Substitutions in an antibody Fv designed against a Mitsuokella DNA-binding helix-turn-helix protein

Target sequence: MSVILEQLIQRRKELHISQKEVARRMKTGQTTIARIETGARSPKLETVERFAQALGCDIVLKRND

Starting Fv: VH: EVQLVESGGGLVQPGGSLRLSCAASGFTISTYGIHWVRQAPGKGLEWVAAIIISEDTTYYADSVKGRFTISADTSKNTAYLQMNSLRAEDTAVYYCSRTDKHFTLDVWGQGTLVTVSS VL: DIQMTQSPSSLSASVGDRVTITCRASQDIRKDVAWYQQKPGKAPKLLIYSADTLESGVPSRFSGSRSGTDFTLTISSLQPEDFATYYCQQDTDFPFTFGQGTKVEIK

Backbone model:
Amino acid sequence: MSVILEQLIQRRKELHISQKEVARRMKTGQTTIARIETGARSPKLETVERFAQALGCDIVLKRND
Amino acid sequence: EVQLVESGGGLVQPGGSLRLSCAASGFTISTYGIHWVRQAPGKGLEWVAAIIISEDTTYYADSVKGRFTISADTSKNTAYLQMNSLRAEDTAVYYCSRTDKHFTLDVWGQGTLVTVSS
Amino acid sequence: DIQMTQSPSSLSASVGDRVTITCRASQDIRKDVAWYQQKPGKAPKLLIYSADTLESGVPSRFSGSRSGTDFTLTISSLQPEDFATYYCQQDTDFPFTFGQGTKVEIK
């Protein structure tokens, strides 16, 4: 499981957003969200960005120190 | 000092209506999920409904869809469950609870009894 | 909907016994399981969240674990106040669903 996916799962929970509601916002099925969250497959970057947008979040680059 | 207190339970005839209240203290309901969970006499726990105020969303178990409406009044820090078209199988103790930042039901009220009987 | 199958439905035990209760999810739900204790006439009380994390104020004799879709609540040394009914619950998605419960009784 990638770090960004773990962060998305945690953020979804902090916002009290169900998998069904993420799926509704992404116009996909709840099963698709469940499979992304379990790590059954790696999603495309576009899908990760859509997940973040469903949570009202942006994905940003942070420079290394 | 974080508390949820249910009220409004009672005896009602089949087909009747009842409104339950869930008054919160020690936290602001607008930043949590508020849920109703019921327990029929001698039975297990059944999730009924949720309201997520910050997301403007509500959710219902299939057994109550179209009959029950969950709502909240943030100025009173109180959630409500309007129960219409009540049936005998709705007889239960109704608990309100909240989901925390882990999406877990961490605080529960003591429950209010609803009895649907002729 | 995600089903949670809890076993056993009841058990008898003595003070000091090690008690294990199991719960199986009908699909992979990661670690999205909570465990509750309920005494007669009282509301459920959260014991464990995220499968294995102890809620604040809960005695350390309680623990949770996960193996795939199998989840276990363990009481390492049963105390008199632990005689109660225990429920697992998945919190991945709505509807939230509970196991059928396990009544722990004094032998």
């Amino acid at each position: 499981m990638s770090v960004i996916l773990e962060q998305l799962i945690q953020r979804r929970k902090e916002l009290h957003i169900s998998q069904k509601e993420v799926a509704r916002r992404m116009k996909t099925g709840q099963t698709t969200i469940a499979r992304i969250e379990t790590g059954a497959r790696s999603p495309k970057l576009e899908t990760v960005e859509r997940f973040a947008q469903a949570l009202g979040c942006d994905i940003v680059l942070k420079r290394n120190d | 000092e974080v508390q949820l207190v249910e009220s409004g339970g009672g005896l009602v005839q089949p087909g009747g209506s009842l409104r339950l209240s869930c008054a919160a203290s020690g936290f602001t309901i607008s930043t949590y999920g508020i849920h109703w969970v019921r327990q029929a006499p001698g039975k297990g726990l059944e999730w009924v409904a949720a309201i997520i105020i910050s997301e403007d969303t509500t959710y219902y178990a299939d057994s109550v869809k179209g009959r029950f409406t969950i709502s909240a009044d943030t100025s009173k820090n109180t959630a409500y469950l309007q129960m219409n078209s009540l049936r005998a199988e709705d007889t239960a103790v109704y608990y309100c609870s909240r989901t925390d930042k882990h999406f877990t039901l961490d605080v529960w009220g003591q429950g209010t009894l609803v009895t649907v009987s002729s | 909907d995600i089903q949670m199958t809890q076993s056993p439905s009841s058990l008898s035990a003595s003070v000091g016994d090690r008690v294990t209760i199991t719960c199986r999810a009908s699909q992979d739900i990661r670690k999205d399981v909570a465990w509750y204790q309920q005494k007669p006439g009282k509301a459920p009380k959260l014991l464990i969240y995220s499968a294995d994390t102890l809620e604040s104020g809960v005695p350390s004799r309680f623990s949770g674990s996960r193996s795939g879709t199998d989840f276990t609540l363990t009481i390492s040394s049963l105390q008199p106040e632990d005689f109660a009914t225990y429920y697992c619950q998945q919190d991945t998605d709505f509807p939230f669903t509970f196991g059928q419960g396990t009544k722990v009784e004094i032998k």

The target was a DNA-binding helix-turn-helix protein from Mitsuokella. The site comprised a helical stretch from Glu6 to Leu15, the loop formed by His16, Ile17 and Ser18, and the helical residues Gln19, Gln30, Glu37 and Thr38. Binder residues are labelled VH or VL, and residues without a chain label belong to the target. Numbering is sequential along each chain rather than by an antibody scheme. All structures and binding outcomes were computed predictions, with no experimental measurements behind them.

The first step made VH E55I in CDR-H2, where the glutamate had rested against Ile17 and formed a salt bridge with Arg25. The model suggested that this enhanced recognition of the target, and the substitution was carried forward. Isoleucine kept the Ile17 contact without the salt bridge, while VH Tyr59 gained packing on Ser18 and hydrogen bonds to the backbone of His16 and Ser18. Contacts from VH Thr31 to His16, VL Thr92 to Gln19 and VL Asp93 to the Lys20 backbone were lost. A nonpolar partner for Ile17 may have seated CDR-H2 better against the target loop.

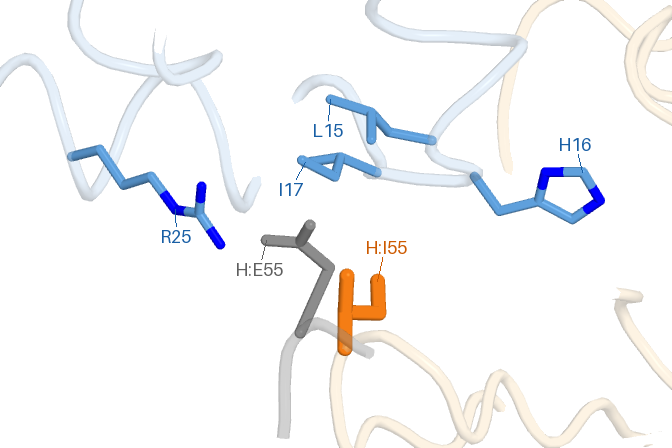
VH E55I, with the old side chain in gray, the new one in orange, and target residues Leu15, His16, Ile17 and Arg25 in blue. These views use one predicted model apiece and draw its polar contacts as dashes; a bond that most other predictions lack is treated as absent in the text.

The next step combined VH I52V/VL T92N. The isoleucine had packed against His16, and the threonine, in CDR-L3, had hydrogen-bonded to Arg12 through its backbone. Predicted affinity improved over the best design so far, and both substitutions were retained. Valine and asparagine made the same contacts as their predecessors, so the contacts did not explain the gain, and neither substitution could be credited alone.

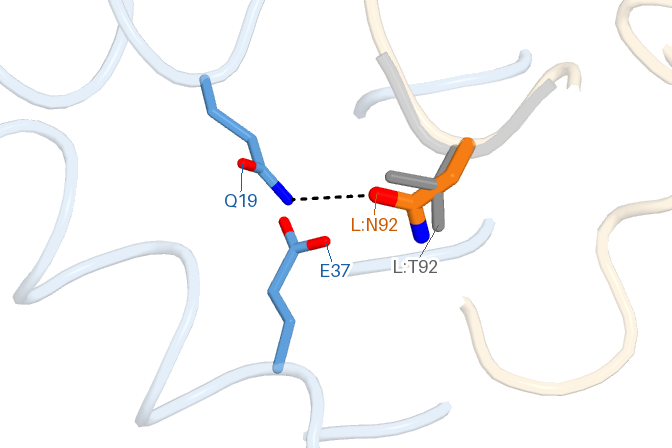
VL T92N, shown with target residues Gln19 and Glu37.

In VH V52I/VL F94V, the replaced valine had touched His16, and the CDR-L3 phenylalanine had lain against His16 and Ser18. This sequence was predicted to bind much more loosely and was discarded. No reliable pose was obtained. Because isoleucine at VH 52 had been accommodated earlier, loss of the aromatic ring was the likelier cause, although it was not tested separately.

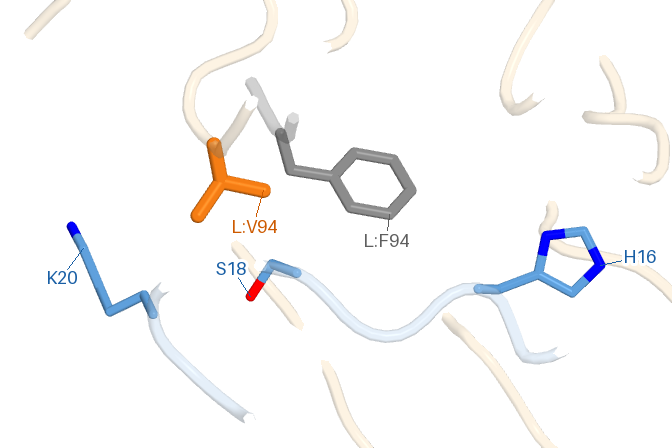
VL F94V, shown with target residues His16, Ser18 and Lys20.

VL D28Y replaced a CDR-L1 aspartate that had packed against Thr38. With this substitution the computed affinity rose, and the variant became the best design so far. Tyrosine contacted the same residue. Its ring probably offered the threonine a broader surface while avoiding the cost of partly burying a charge.

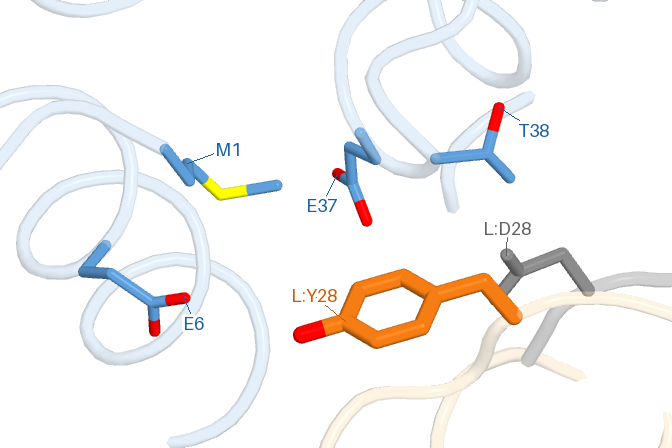
VL D28Y, shown with target residues Met1, Glu6, Glu37 and Thr38.

VH D100E/VL D32G changed a CDR-H3 aspartate that had only grazed His16 and a CDR-L1 aspartate that had packed against Lys13 in a salt bridge. The model suggested that the pair greatly hindered recognition, and neither was kept. Glutamate remained marginal to His16, glycine scarcely reached Lys13, and VH Thr99 lost its backbone hydrogen bond to His16. Loss of the salt bridge was a plausible cause, but the CDR-H3 change could also have contributed.

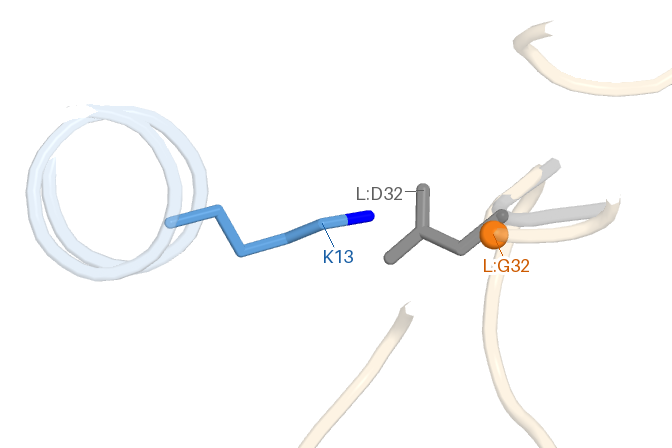
VL D32G, shown with target residue Lys13.

VL D91S altered a CDR-L3 aspartate that had held Lys13 by a salt bridge and a backbone hydrogen bond. Predicted affinity declined steeply from the best design so far, so aspartate stayed. Serine preserved only the backbone bond. VH Thr99 also lost its hydrogen bonds and packing with His16, while VH Lys101 gained contact with Glu14. The carboxylate probably both countered the charge of Lys13 and helped keep the neighboring interface aligned.

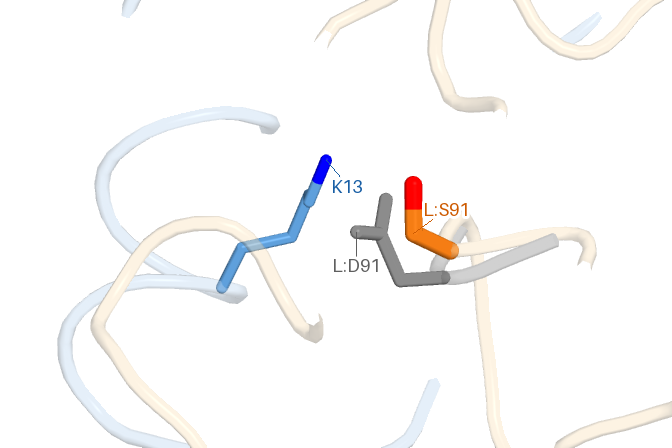
VL D91S, shown with target residue Lys13.

The following step made VH K101R in CDR-H3, where lysine had made only glancing contact with Glu14. The resulting sequence was predicted to bind about as tightly as before and was not adopted. Arginine was similarly peripheral, suggesting that neither positive side chain engaged the glutamate closely enough for the exchange to matter.

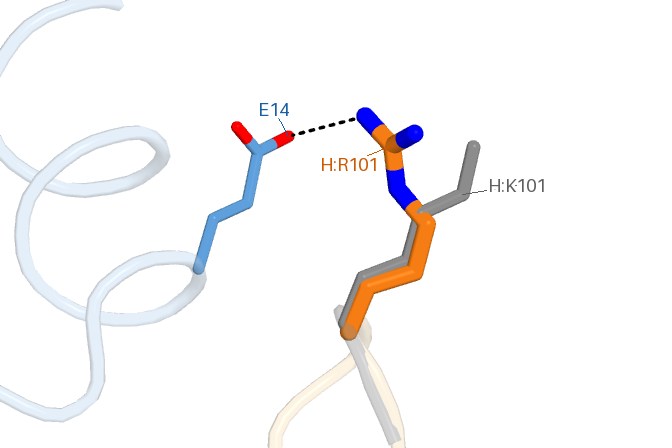
VH K101R, shown with target residue Glu14.

VL D32Q returned to the CDR-L1 aspartate that had packed and formed an ion pair with Lys13. With glutamine there, the computed affinity fell sharply, and the variant was dropped. Glutamine still lay against Lys13 and hydrogen-bonded to it, but could not form a salt bridge. This single substitution implied that a longer, neutral polar group could not stand in for the negative charge, consistent with the earlier glycine variant.

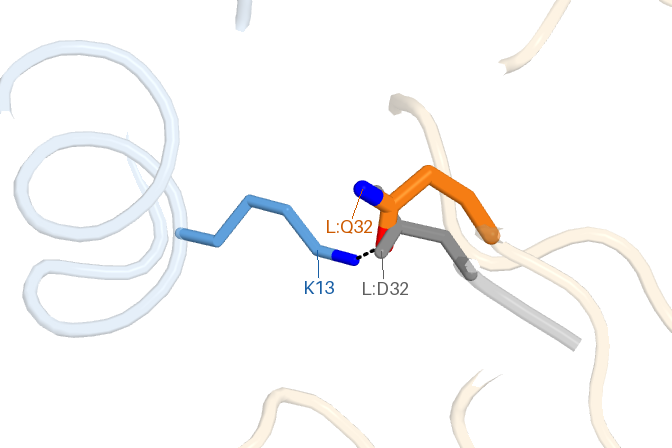
VL D32Q, shown with target residue Lys13.

VH Y59F changed the CDR-H2 tyrosine that had packed on Ser18 and hydrogen-bonded to the backbone of His16 and Ser18. The model suggested that recognition was severely hindered, and tyrosine was kept. Phenylalanine, which lacks only the hydroxyl, lost the hydrogen bonds and merely brushed both residues. The hydroxyl apparently fastened the ring to the target loop, whose backbone polar groups are more available than those within a helix.

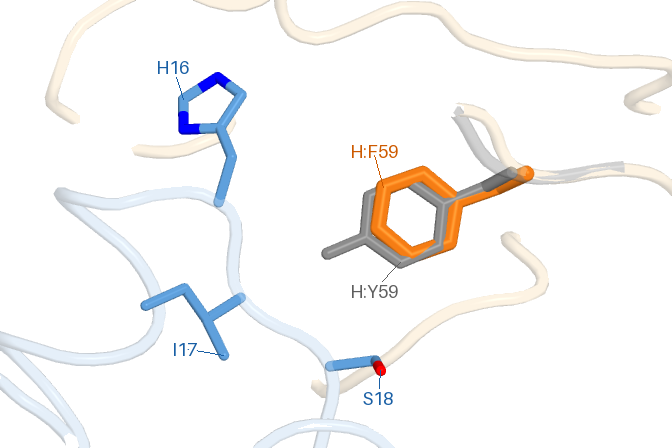
VH Y59F, shown with target residues His16, Ile17 and Ser18.

VH F103L replaced a CDR-H3 phenylalanine that had rested against Lys13 and His16. Predicted affinity showed no real departure from the best design so far, which was left unchanged. Leucine reproduced both contacts, and VL Phe94 gained packing against His16. Aromaticity therefore seemed dispensable here, provided that a suitably shaped nonpolar side chain filled the space.

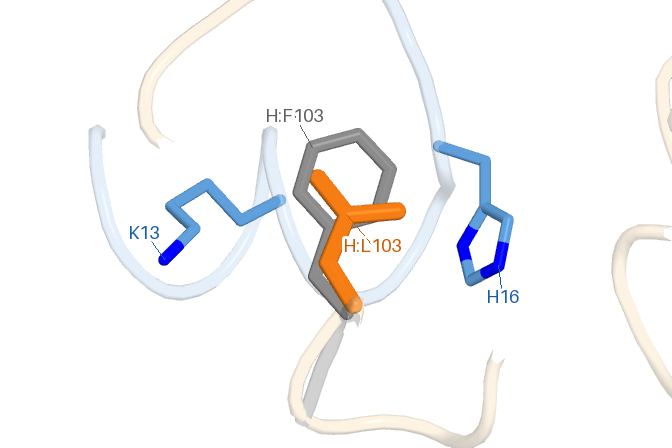
VH F103L, shown with target residues Lys13 and His16.

In VH D100H, the aspartate at the edge of contact with His16 was changed on its own. The sequence was predicted to bind far more loosely and was set aside. Histidine likewise hardly touched the target, but the backbone hydrogen bond from adjacent VH Thr99 to His16 disappeared, as in the variant containing glutamate. The aspartate may have acted indirectly by supporting the conformation of CDR-H3.

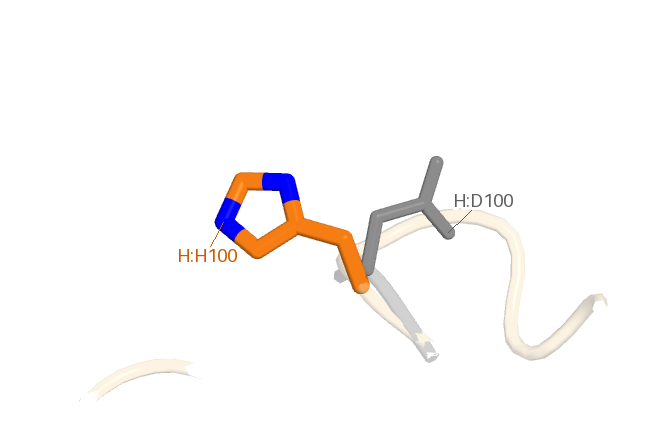
VH D100H, with no target residue close enough to be drawn.

VH F103I placed another aliphatic residue where phenylalanine had met Lys13 and His16. With isoleucine, the computed affinity fell, and the substitution was not retained. The side chain packed on Lys13 and Glu14, leaving His16. Although VL Phe94 gained contact with His16, VH Thr99 lost its packing and backbone bond there, and VL Asp91 lost its backbone bond to Lys13. Since leucine was tolerated, branching close to the backbone probably fitted this space poorly.

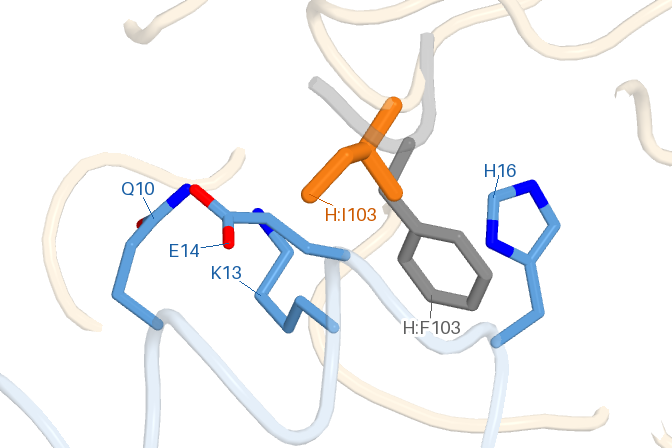
VH F103I, shown with target residues Gln10, Lys13, Glu14 and His16.

VH T99Q altered the CDR-H3 threonine that had packed against His16 and bonded to it through both backbone and side chain. The model suggested that this strongly hindered recognition, so threonine remained. Glutamine kept packing and a hydrogen bond with His16 but lost the backbone bond. VH Ile55 also came away from Ile17, and VL Phe94 from Ser18. The longer side chain may have pushed the target loop away from its other partners.

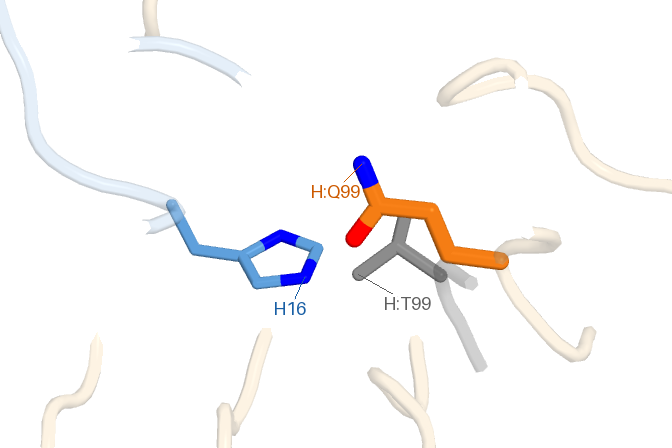
VH T99Q, shown with target residue His16.

VH Y59G put glycine in place of the tyrosine that had bonded to the His16 and Ser18 backbone and lain against Ser18. Predicted affinity declined greatly from the best design so far, and the variant was rejected. Glycine made little contact with His16, and the pose shifted. VH Ala50 now met His16, and VH Val52 and VH Thr57 engaged Glu14, while VH Val52 left His16, VH Ile55 left Ile17 and VH Thr99 lost its backbone bond. Together with the phenylalanine result, this suggested that tyrosine fixed the position of CDR-H2 on the target.

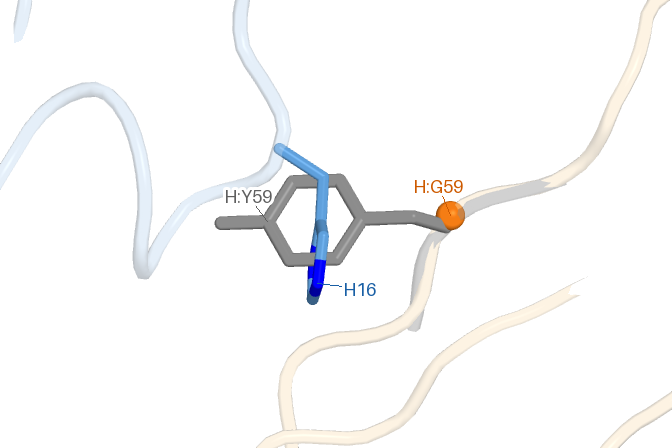
VH Y59G, with the old binder laid onto the new pose and target residue His16 drawn.

The next step made VL Y28H/D93T. The tyrosine had contacted Thr38, while the CDR-L3 aspartate had formed a salt bridge with Arg12, packed on Ser18 and Gln19, and bonded to the Gln19 backbone. The sequence containing both was predicted to bind much more loosely and was not kept. It could not be placed on the target with confidence. Threonine cannot supply the salt bridge and histidine offers a smaller ring, but their contributions could not be separated.

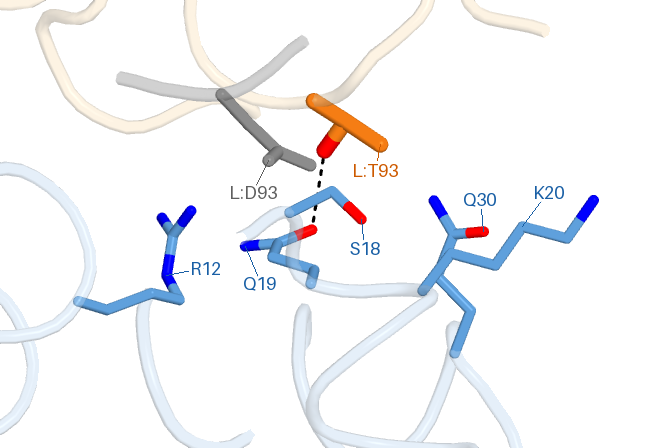
VL D93T, shown with target residues Arg12, Ser18, Gln19, Lys20 and Gln30.

VH I55L/VL F94L exchanged residues that had packed on Ile17 and Ser18, respectively. With these leucines, the computed affinity fell steeply, and the pair was discarded. VL Leu94 still met Ser18, but VH Leu55 only skimmed Leu15, Ile17 and Arg25. The hydrogen bonds of VH Tyr59 to the loop and the backbone bond of VH Thr99 were lost. Side-chain shape, beyond nonpolar character, seemed to matter at one or both positions.

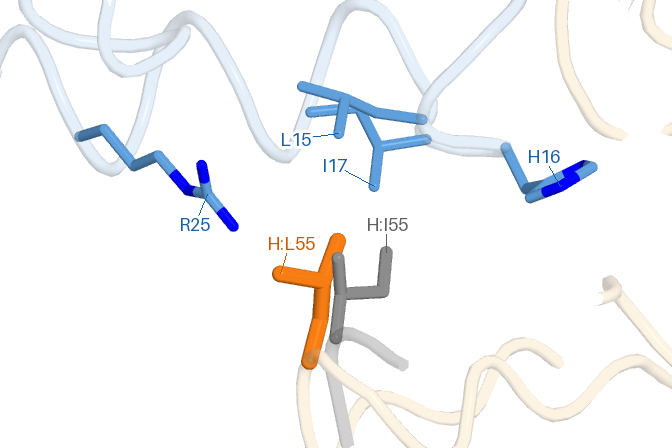
VH I55L, shown with target residues Leu15, His16, Ile17 and Arg25.

VH I55L/VL D93V changed the isoleucine beside Ile17 together with the aspartate that had engaged Arg12, Ser18 and Gln19. The model suggested that recognition was greatly hindered, and neither substitution was adopted. No dependable pose emerged from which to read contacts. Both variants lacking VL Asp93 had behaved this way, hinting that its charge mattered, although each carried a second substitution.

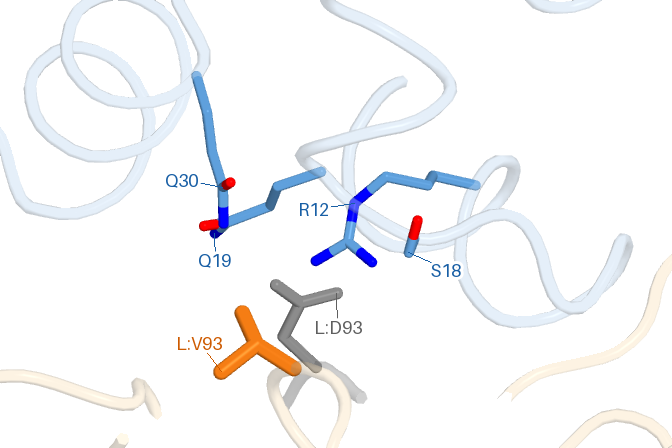
VL D93V, with the variant laid onto the earlier design's pose and target residues Arg12, Ser18, Gln19 and Gln30 drawn.

VH V52T/F103Y introduced hydroxyl groups where valine had touched His16 and phenylalanine had touched Lys13 and His16. Predicted affinity declined sharply from the best design so far, and the pair was dropped. Both new residues kept that packing, threonine added a hydrogen bond to the His16 backbone, and VL Phe94 reached Ile17. However, VH Ile55 lost Ile17, VH Tyr59 lost its bond to His16, and VH Thr99 lost its backbone bond. Either hydroxyl may have disturbed the existing network around His16.

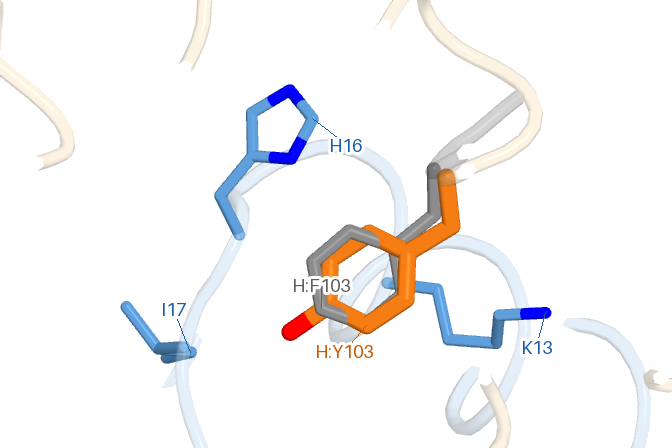
VH F103Y, shown with target residues Lys13, His16 and Ile17.

The best design overall carried VH E55I/I52V and VL D28Y/T92N. It was predicted to bind far better than the starting Fv, and its interface was modelled with confidence.

Final Fv: VH: EVQLVESGGGLVQPGGSLRLSCAASGFTISTYGIHWVRQAPGKGLEWVAAIVISIDTTYYADSVKGRFTISADTSKNTAYLQMNSLRAEDTAVYYCSRTDKHFTLDVWGQGTLVTVSS VL: DIQMTQSPSSLSASVGDRVTITCRASQYIRKDVAWYQQKPGKAPKLLIYSADTLESGVPSRFSGSRSGTDFTLTISSLQPEDFATYYCQQDNDFPFTFGQGTKVEIK

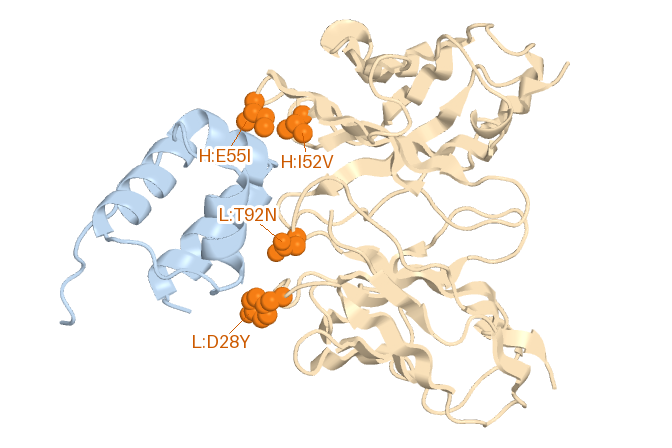
The whole final complex, with the target in pale blue, the binder in pale orange, and side chains that differ from the start as orange spheres.

Taken together, the predictions favored a binder that met the target's basic helix residues with carboxylates and held the adjoining loop with precisely placed hydrogen bonds. Lys13 called for aspartate at both VL 32 and VL 91, and VL Asp93 appeared to serve Arg12 similarly, on less direct evidence. The loop called for the tyrosine hydroxyl at VH 59 and a compact threonine at VH 99, with aspartate preferred at VH 100 despite its scant direct contact.

Around these anchors, the predictions favored isoleucine at VH 55 against Ile17, tyrosine at VL 28 against Thr38, and phenylalanine or leucine at VH 103 against Lys13 and His16. VH Val52, VL Asn92 and VL Phe94 were supported only by paired substitutions, and VL Arg30, which paired with Glu6 and packed on Ile9, was never varied. The changes to avoid were neutralizing the partners of Lys13, removing the VH 59 hydroxyl, lengthening VH 99 and placing isoleucine at VH 103. Even conservative exchanges were predicted to be costly when they disrupted the hydrogen bonds to His16 from VH Tyr59 and VH Thr99.